# Nanobody design against a bacterial DUF5655 domain-containing protein

The target was a DUF5655 domain-containing protein from bacteria.

Target sequence: MADTDKAIATQIGNIEKKTGKSMAQLGAAIAKSGKAKHGEIRTWLIETYGLGHGDANLVAHHSLKSDGASAAKASGASTDDVLAEIYAGKKAALRPIHDKLMAAIAKMGDFEIAPKKGYVSLRRKKQFAMLGPKTNDRFELGLNLKDDISDTRVKIVPPGGMCQYIVPLTTADEVDAKIVGYVKRAFDAAG

Starting nanobody, numbered sequentially rather than by an antibody scheme: QVQLQESGGGLVQSGGSLRLSCAASRNISDFAWMGWYRQAPGNQRELVASINSDGITKYVDSVKGRFTISRDIAENTVYLQMNSLNPEDTAVYYCKGQIAPHYGVSSYWGKGTQVTVSS

In silico complex, binder last:
Amino acid sequence: MADTDKAIATQIGNIEKKTGKSMAQLGAAIAKSGKAKHGEIRTWLIETYGLGHGDANLVAHHSLKSDGASAAKASGASTDDVLAEIYAGKKAALRPIHDKLMAAIAKMGDFEIAPKKGYVSLRRKKQFAMLGPKTNDRFELGLNLKDDISDTRVKIVPPGGMCQYIVPLTTADEVDAKIVGYVKRAFDAAG
Amino acid sequence: QVQLQESGGGLVQSGGSLRLSCAASRNISDFAWMGWYRQAPGNQRELVASINSDGITKYVDSVKGRFTISRDIAENTVYLQMNSLNPEDTAVYYCKGQIAPHYGVSSYWGKGTQVTVSS
């Protein structure tokens, strides 16, 4: 804890030396840039100030969040950094599916996002969903739900896997009320 | 920067009522979800009530019928009306807000307000 706080303070100092600007001044510059998403801000900071990925990530994160009583994230990559890596290249076409699912799920209640290699795990007391690309053209939604689902879009996963069902998706329009309803059942069962 | 400020806590006798307020520095319609947590000494912080951007509410079983969450978008405030209070409701109550993922996943906490219910 104390070592992590010292590392963040050192990183901020180095950023301020490199850019010649305080964190507040960088925040103002970001606001003036018109960039609003974490990944857009990070990329703009790298291009504009020559910051490394980690430094740009810290500045972007700081500019978007309240830094009041909350502990600063010291561990590195933000959720946006993980999403940028997962949806890099041709897989970027699948990002709208992720975003539509997450917007709907965020309305369901409080949960945690655990970034993994190639996907994100959505958790309450336990995992309720897995989101990520399977191929360049196919997204997979994994569901942790014990109840039976009878739907041609939903595939049963053999016992012993990390989820019970997989829903393959190729476009955001496929994220409809039925699919969101299955996620809500899993969400409710995990809390 | 988002700030959440709770108010309305205090000391009340069993059977009494309190109304908690959570004022936000940002338009509360921007939150996908807002809610109240509480934490008694020695216990984990627990969700008490929540309201989402569609106005859908949820309550923990122990407060159903006694507590009501609501919001006033014009006042940028979320409320928790607490009726029929008992000593087991004694805790620090915290406001929490969650912003939708396409701007990044961010959660914000207030500093908390003490509610003490005497027998």

All structures and binding outcomes here were predicted from models of the interface, and none was measured.

## The CDR loops and the region around target Lys107

The first mutant combined Asp54Tyr in CDR2 with Gln98Val in CDR3. It scored below the incumbent, meaning the best design so far, which at this point was the starting nanobody. Binder Asp54 had formed a salt bridge with target Lys107, while binder Gln98 had hydrogen-bonded to the backbone of target Ala106 and Gly109 and packed against Phe111. Tyrosine lacks the charge for that bridge, and a valine side chain cannot form hydrogen bonds. The mutant could not be placed reliably on the target, and either mutation, or both, could have been responsible.

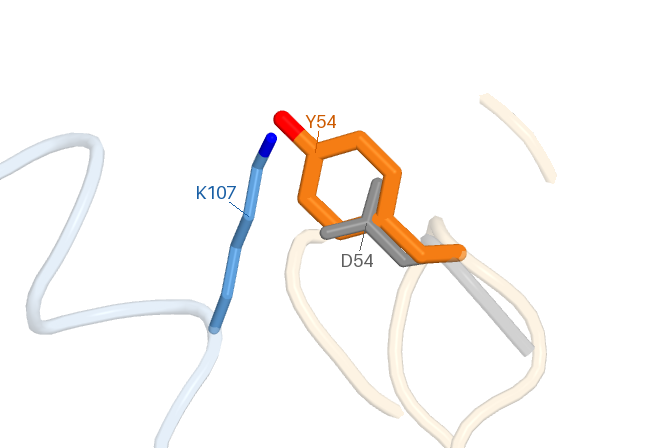
Asp54Tyr is overlaid on the incumbent's pose near target Lys107, with the old side chain in gray, the new one in orange and target residues in blue. The close-ups each come from a single predicted structure, whose polar contacts are dashed; the text goes by what most predictions agree on, which may be fewer bonds.

Tyr108Val, at the end of CDR3, was predicted to impair binding. Binder Tyr108 had made no consistent contact with the target, yet with valine there the binding mode became uncertain. The contacts did not explain this, although an aromatic residue at the base of CDR3 may help support the loop.

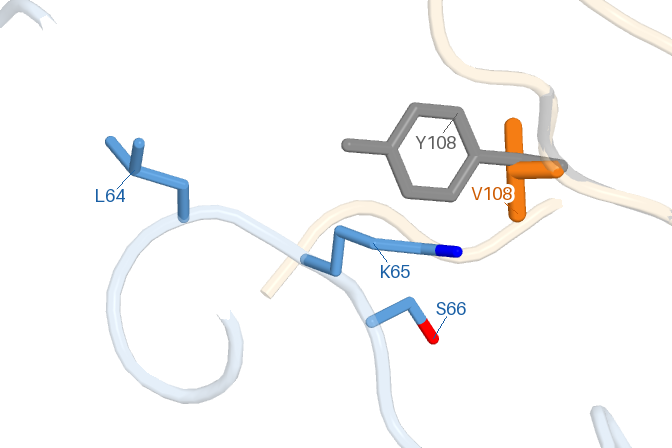
Tyr108Val is overlaid on the incumbent's pose, with target Leu64, Lys65 and Ser66 drawn.

For Pro101Ser, also in CDR3, the predicted effect was negative. The binder's proline had no lasting contact with the target, and the serine mutant gave no dependable model of the complex. Proline restricts backbone rotation, so one possible inference was that serine left the loop too flexible to present its other residues well.

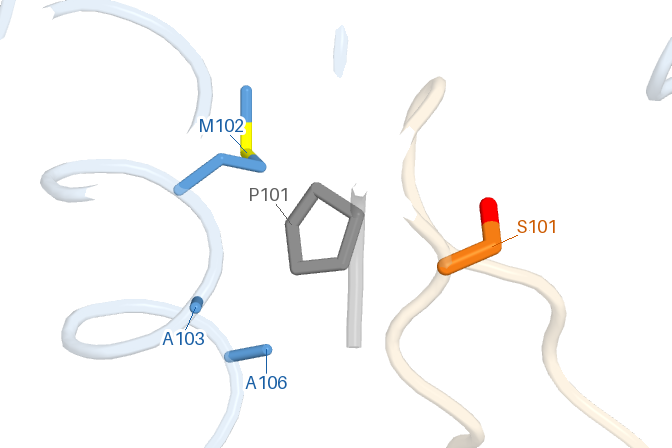
Pro101Ser is shown with target Met102, Ala103 and Ala106.

The CDR1 mutation Ala32Trp was predicted to be deleterious. Binder Ala32 had rested against Ala106 and Lys107 on a target helix, and with tryptophan no convincing arrangement of the two proteins emerged. Where a methyl group already reaches the target, an indole ring probably has too little room.

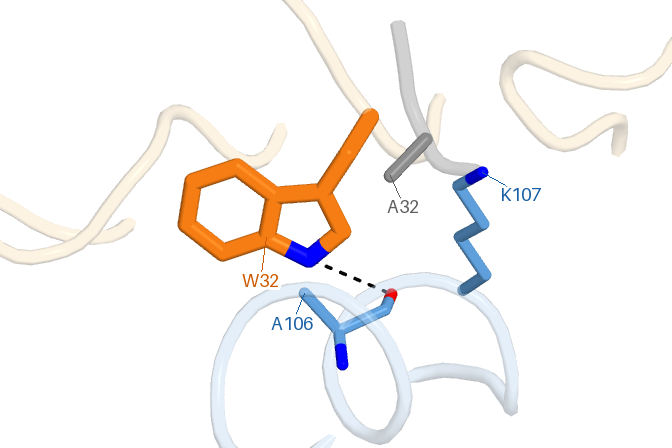
Ala32Trp is shown with target Ala106 and Lys107.

Asn52Arg, in CDR2, scored below the incumbent. Binder Asn52 had packed against target Lys107 and hydrogen-bonded to its backbone, whereas the arginine mutant's position on the target remained unresolved. Arginine can also donate hydrogen bonds, but it is much longer and would bring positive charge close to a lysine. A short, neutral amide seemed the better match, and the starting nanobody remained the incumbent.

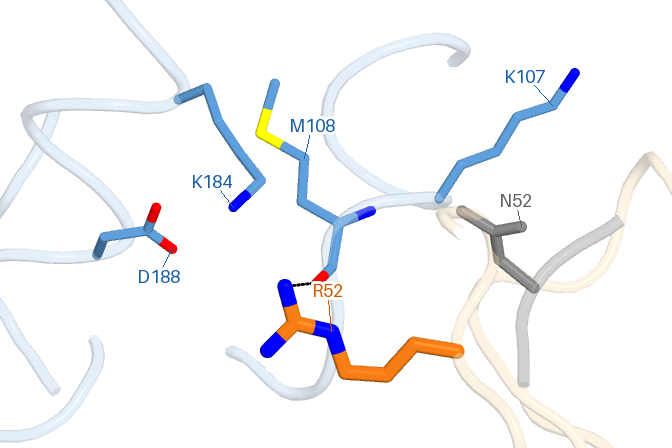
Asn52Arg is shown with target Lys107, Met108, Lys184 and Asp188.

## The CDR3 tip and CDR1 position 33

Tyr103Gly, at the tip of CDR3, was predicted to improve binding greatly. Binder Tyr103 had held no steady contact with the target. With glycine, the nanobody shifted its pose, the backbone at 103 hydrogen-bonded to target His98, and neighboring binder His102 gained a backbone hydrogen bond to target Arg95. Glycine has no side chain and can adopt backbone angles that other residues disfavor, which plausibly let the loop lie close against this helix. The mutant became the incumbent.

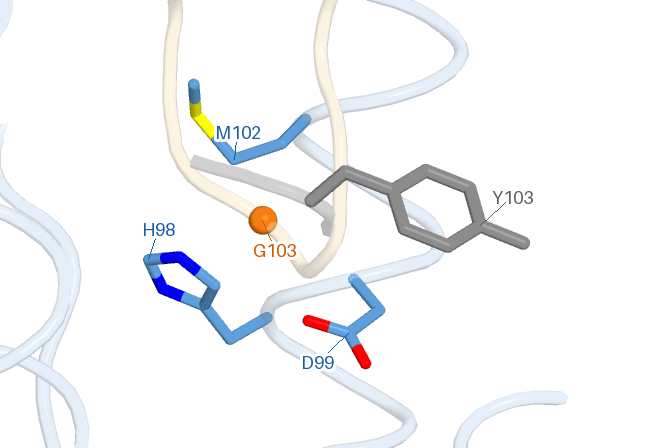
Tyr103Gly is shown with target His98, Asp99 and Met102, the old binder overlaid on the new pose.

A mutant pairing Trp33Phe in CDR1 with Gly103Tyr scored far below the new incumbent. Binder Trp33 had packed on target Gly109 and Asp110, while phenylalanine reached only Gly109. The pose shifted, and binder Gln98 lost its packing on target Phe111. The restored tyrosine lay against target Asp80, Leu83 and Arg95, but the backbone hydrogen bond to His98 was gone. Tyrosine at 103 had already fared much worse than glycine, so it could have accounted for the decline, leaving the effect of Phe33 unknown.

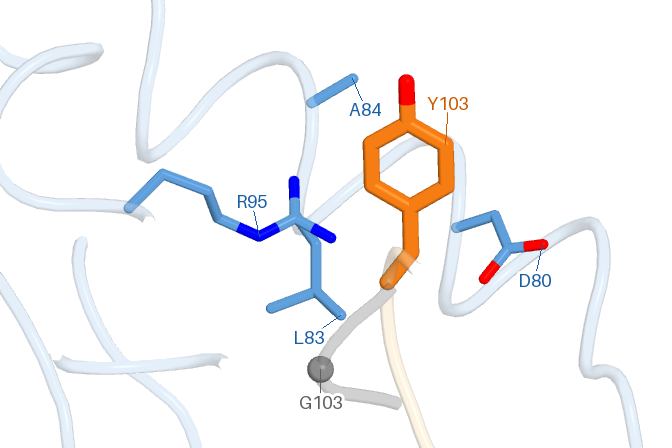
Gly103Tyr is shown with target Asp80, Leu83, Ala84 and Arg95, the old binder overlaid on the new pose.

The predicted effect of Gly103Asp alone was strongly negative. In place of a complex with the binder's Gly103 backbone bonded to target His98, there was no trustworthy pose. Repulsion from nearby target Asp99 was conceivable, but uncharged tyrosine had also done badly. The simpler inference was that this position needed glycine's small size or backbone freedom.

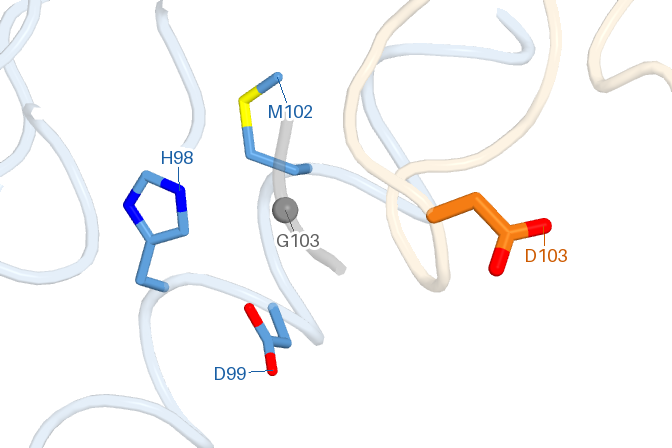
Gly103Asp is overlaid on the incumbent's pose, with target His98, Asp99 and Met102 drawn.

Trp33Leu was predicted to be beneficial. Binder Leu33 kept the packing on target Gly109 but gave up tryptophan's contact with Asp110, and binder Gln98 no longer packed on target Phe111. These losses did not explain the improvement. A smaller, more flexible hydrophobic side chain may simply have fitted this target loop more easily. Leu33 was carried forward with Gly103 in the new incumbent.

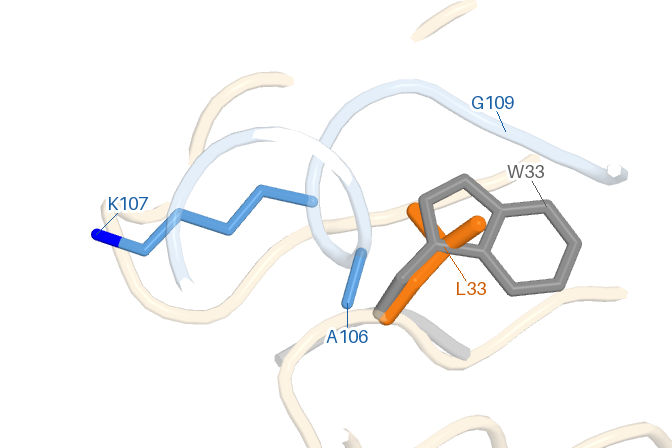
Trp33Leu is shown with target Ala106, Lys107 and Gly109, the old binder overlaid on the new pose.

## CDR3 along the target's strand and helices

Val105Pro, in CDR3, was predicted to impair binding severely. Binder Val105 had packed against target Phe111 and Ile113, a hydrophobic patch where a loop runs into a strand. The proline mutant did not settle into a credible binding mode. Proline is also nonpolar, but it constrains the backbone and removes an amide hydrogen, so it may have been incompatible with the loop as it then stood, with glycine at 104.

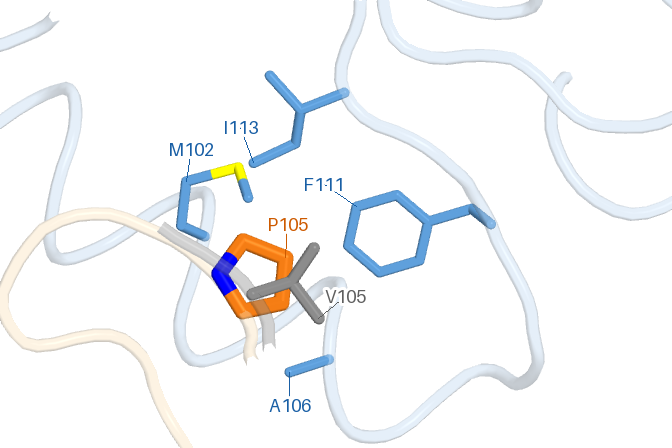
Val105Pro is overlaid on the incumbent's pose, with target Met102, Ala106, Phe111 and Ile113 drawn.

Gln98Leu scored far below the incumbent. The binder's glutamine had hydrogen-bonded to the backbone of target Ala106 and Gly109, and without it the complex could not be modeled with confidence. Leucine is similar in size but has no polar group to offer the exposed backbone at the end of a helix. This single mutation suggested that the amide mattered, in agreement with the earlier double mutant containing Val98.

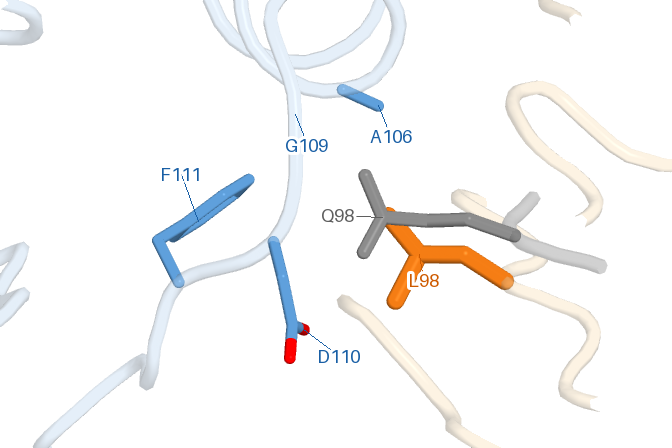
Gln98Leu is shown with target Ala106, Gly109, Asp110 and Phe111.

Ser106Tyr, further along CDR3, was predicted to be neutral. Binder Ser106 had no regular partner on the target. The longer tyrosine reached target Asp80 with a hydrogen bond, and binder Val105 added packing on target Met102. A hydrogen bond near the edge of an interface often just replaces one with water, which may be why the new contacts brought no clear gain. Ser106 was retained.

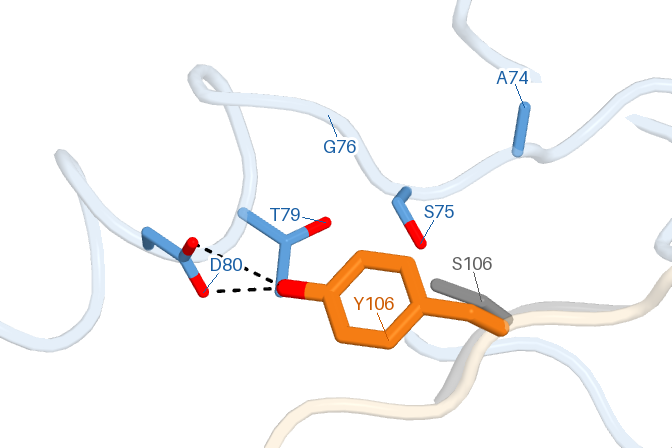
Ser106Tyr is shown with target Ala74, Ser75, Gly76, Thr79 and Asp80.

For Leu33Ser together with Gly103Ala, the predicted effect was large and negative. Binder Leu33 had packed on target Gly109 and binder Gly103 had bonded through its backbone to target His98, but the mutant had no well-defined placement. Serine offers little nonpolar surface, and even alanine's methyl group could crowd a closely fitted turn. Neither mutation was tested alone, so their contributions could not be separated.

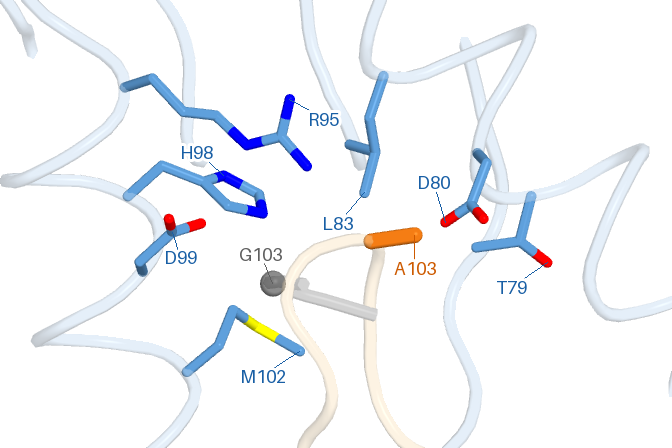
Gly103Ala is overlaid on the incumbent's pose, with target residues including Arg95, His98, Asp99 and Met102 drawn.

## The CDR2 edge, CDR1 and the CDR3 loop

Lys58Arg, in CDR2, scored about level with the incumbent. Binder Lys58 had hydrogen-bonded to the backbone of target Met108 while sitting near the like charge of target Lys184. Arginine lost that bond and lay near another positive residue, target Arg124. The mutation apparently traded one unfavorable neighbor for another, and the hydrogen bond seemed to contribute little. Lys58 stayed in place.

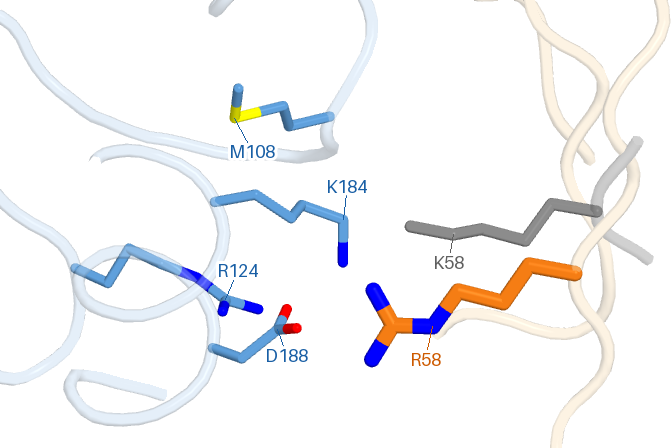
Lys58Arg is shown with target Met108, Arg124, Lys184 and Asp188.

Combining Gln98Arg with Gly103Tyr was predicted to be highly deleterious. The mutant replaced both the binder residue that bonded to the backbone of target Ala106 and Gly109 and the one that bonded to target His98, and no reliable complex was obtained. Arginine may be too long to stand in for glutamine, but tyrosine at 103 was already a known liability, so the result said little about Arg98 itself.

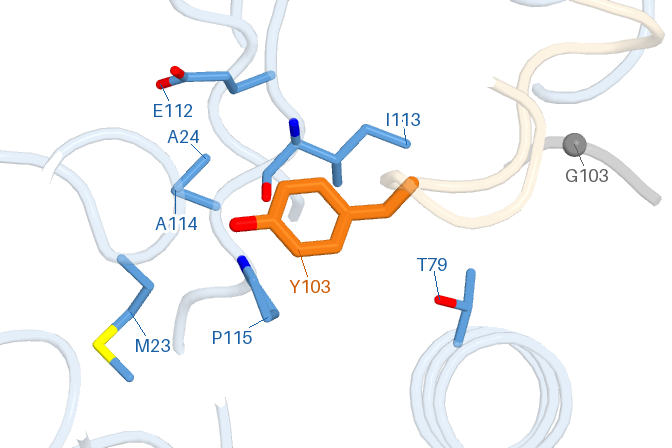
Gly103Tyr is overlaid on the incumbent's pose, with target residues including Thr79, Glu112, Ile113, Ala114 and Pro115 drawn.

Ala32Asp scored below the incumbent. Like alanine, the binder's aspartate packed against target Ala106 and Lys107, and binder Ala100 gained packing on target Met102. However, no salt bridge with Lys107 appeared. A carboxylate that loses water without gaining a charged partner is costly, which could explain the decline. Together with the tryptophan result, this pointed to a small, uncharged residue at 32.

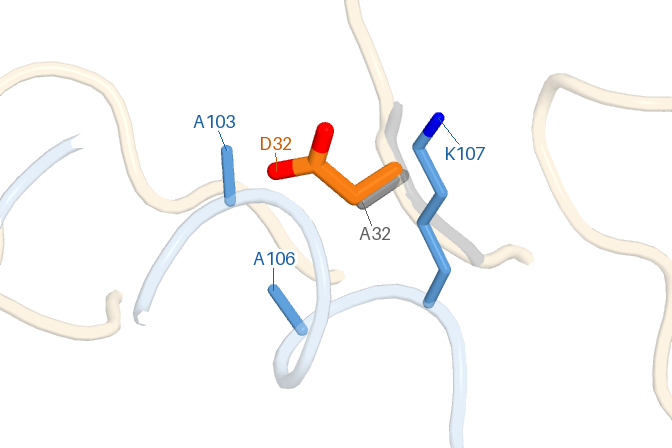
Ala32Asp is shown with target Ala103, Ala106 and Lys107.

The CDR3 pair Gly104Ile and Val105Pro was predicted to improve binding. Binder Gly104 had only grazed target Thr79, Leu83, Met102 and Ile113, whereas isoleucine packed against Thr79 and Asp80. Binder Pro105 kept valine's contacts with target Phe111 and Ile113 and added Met102. The same proline had been strongly deleterious in this incumbent when introduced alone, so its effect depended on its neighbor. Isoleucine may have favored a loop shape that accommodated proline, but it was never tested alone, and the gain could be assigned only to the pair. Both mutations were kept.

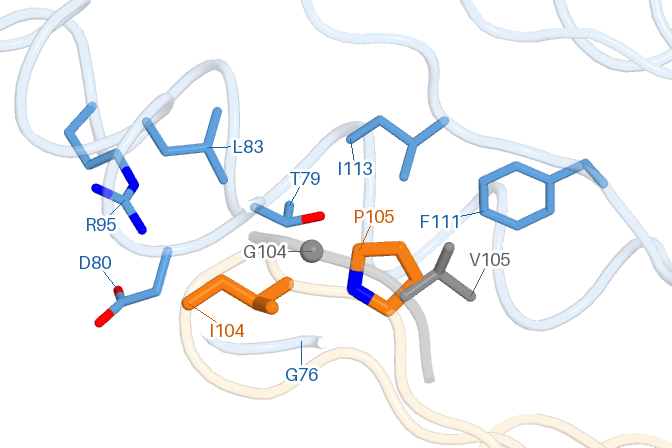
Gly104Ile and Val105Pro are shown with target Gly76, Thr79, Asp80, Leu83, Arg95, Phe111 and Ile113.

## The interface as a whole

That mutant was the best design overall, carrying Trp33Leu, Tyr103Gly, Gly104Ile and Val105Pro. It scored far above the starting nanobody in predicted binding, and its interface was modeled with confidence.

Final sequence: QVQLQESGGGLVQSGGSLRLSCAASRNISDFALMGWYRQAPGNQRELVASINSDGITKYVDSVKGRFTISRDIAENTVYLQMNSLNPEDTAVYYCKGQIAPHGIPSSYWGKGTQVTVSS

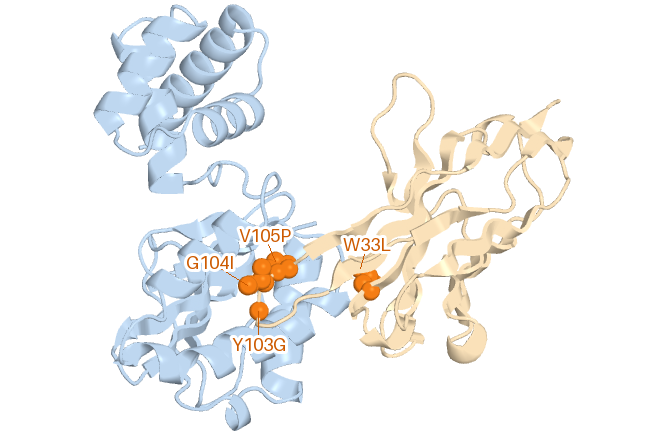
The final complex is shown with the target in pale blue, the binder in pale orange and the side chains that differ from the start as orange spheres.

Around target residues 106 to 110, the predictions favored compact side chains and well-placed polar groups. Binder Gln98 and Asn52 supplied amides to the target backbone, and Asp54 paired with target Lys107. Small, neutral Ala32 and moderately sized, hydrophobic Leu33 provided the packing. Binder Tyr37 and Lys96 engaged target Asp110 through a hydrogen bond and a salt bridge, although neither was varied.

At the CDR3 tip, the predictions favored a close backbone approach. In the final model, binder His102 made a backbone hydrogen bond to target Arg95, and Gly103 did so to target His98 and Asp99. Beside them, the preferred nonpolar pair was Ile104 against target Thr79 and Asp80, with Pro105 against target Met102, Phe111 and Ile113.

The predictions argued against replacing binder Gly103 or Gln98, putting bulk or negative charge at 32, placing arginine at 52, or introducing Pro105 without Ile104. They also favored keeping binder Pro101 and Tyr108, even though neither held a steady contact with the target.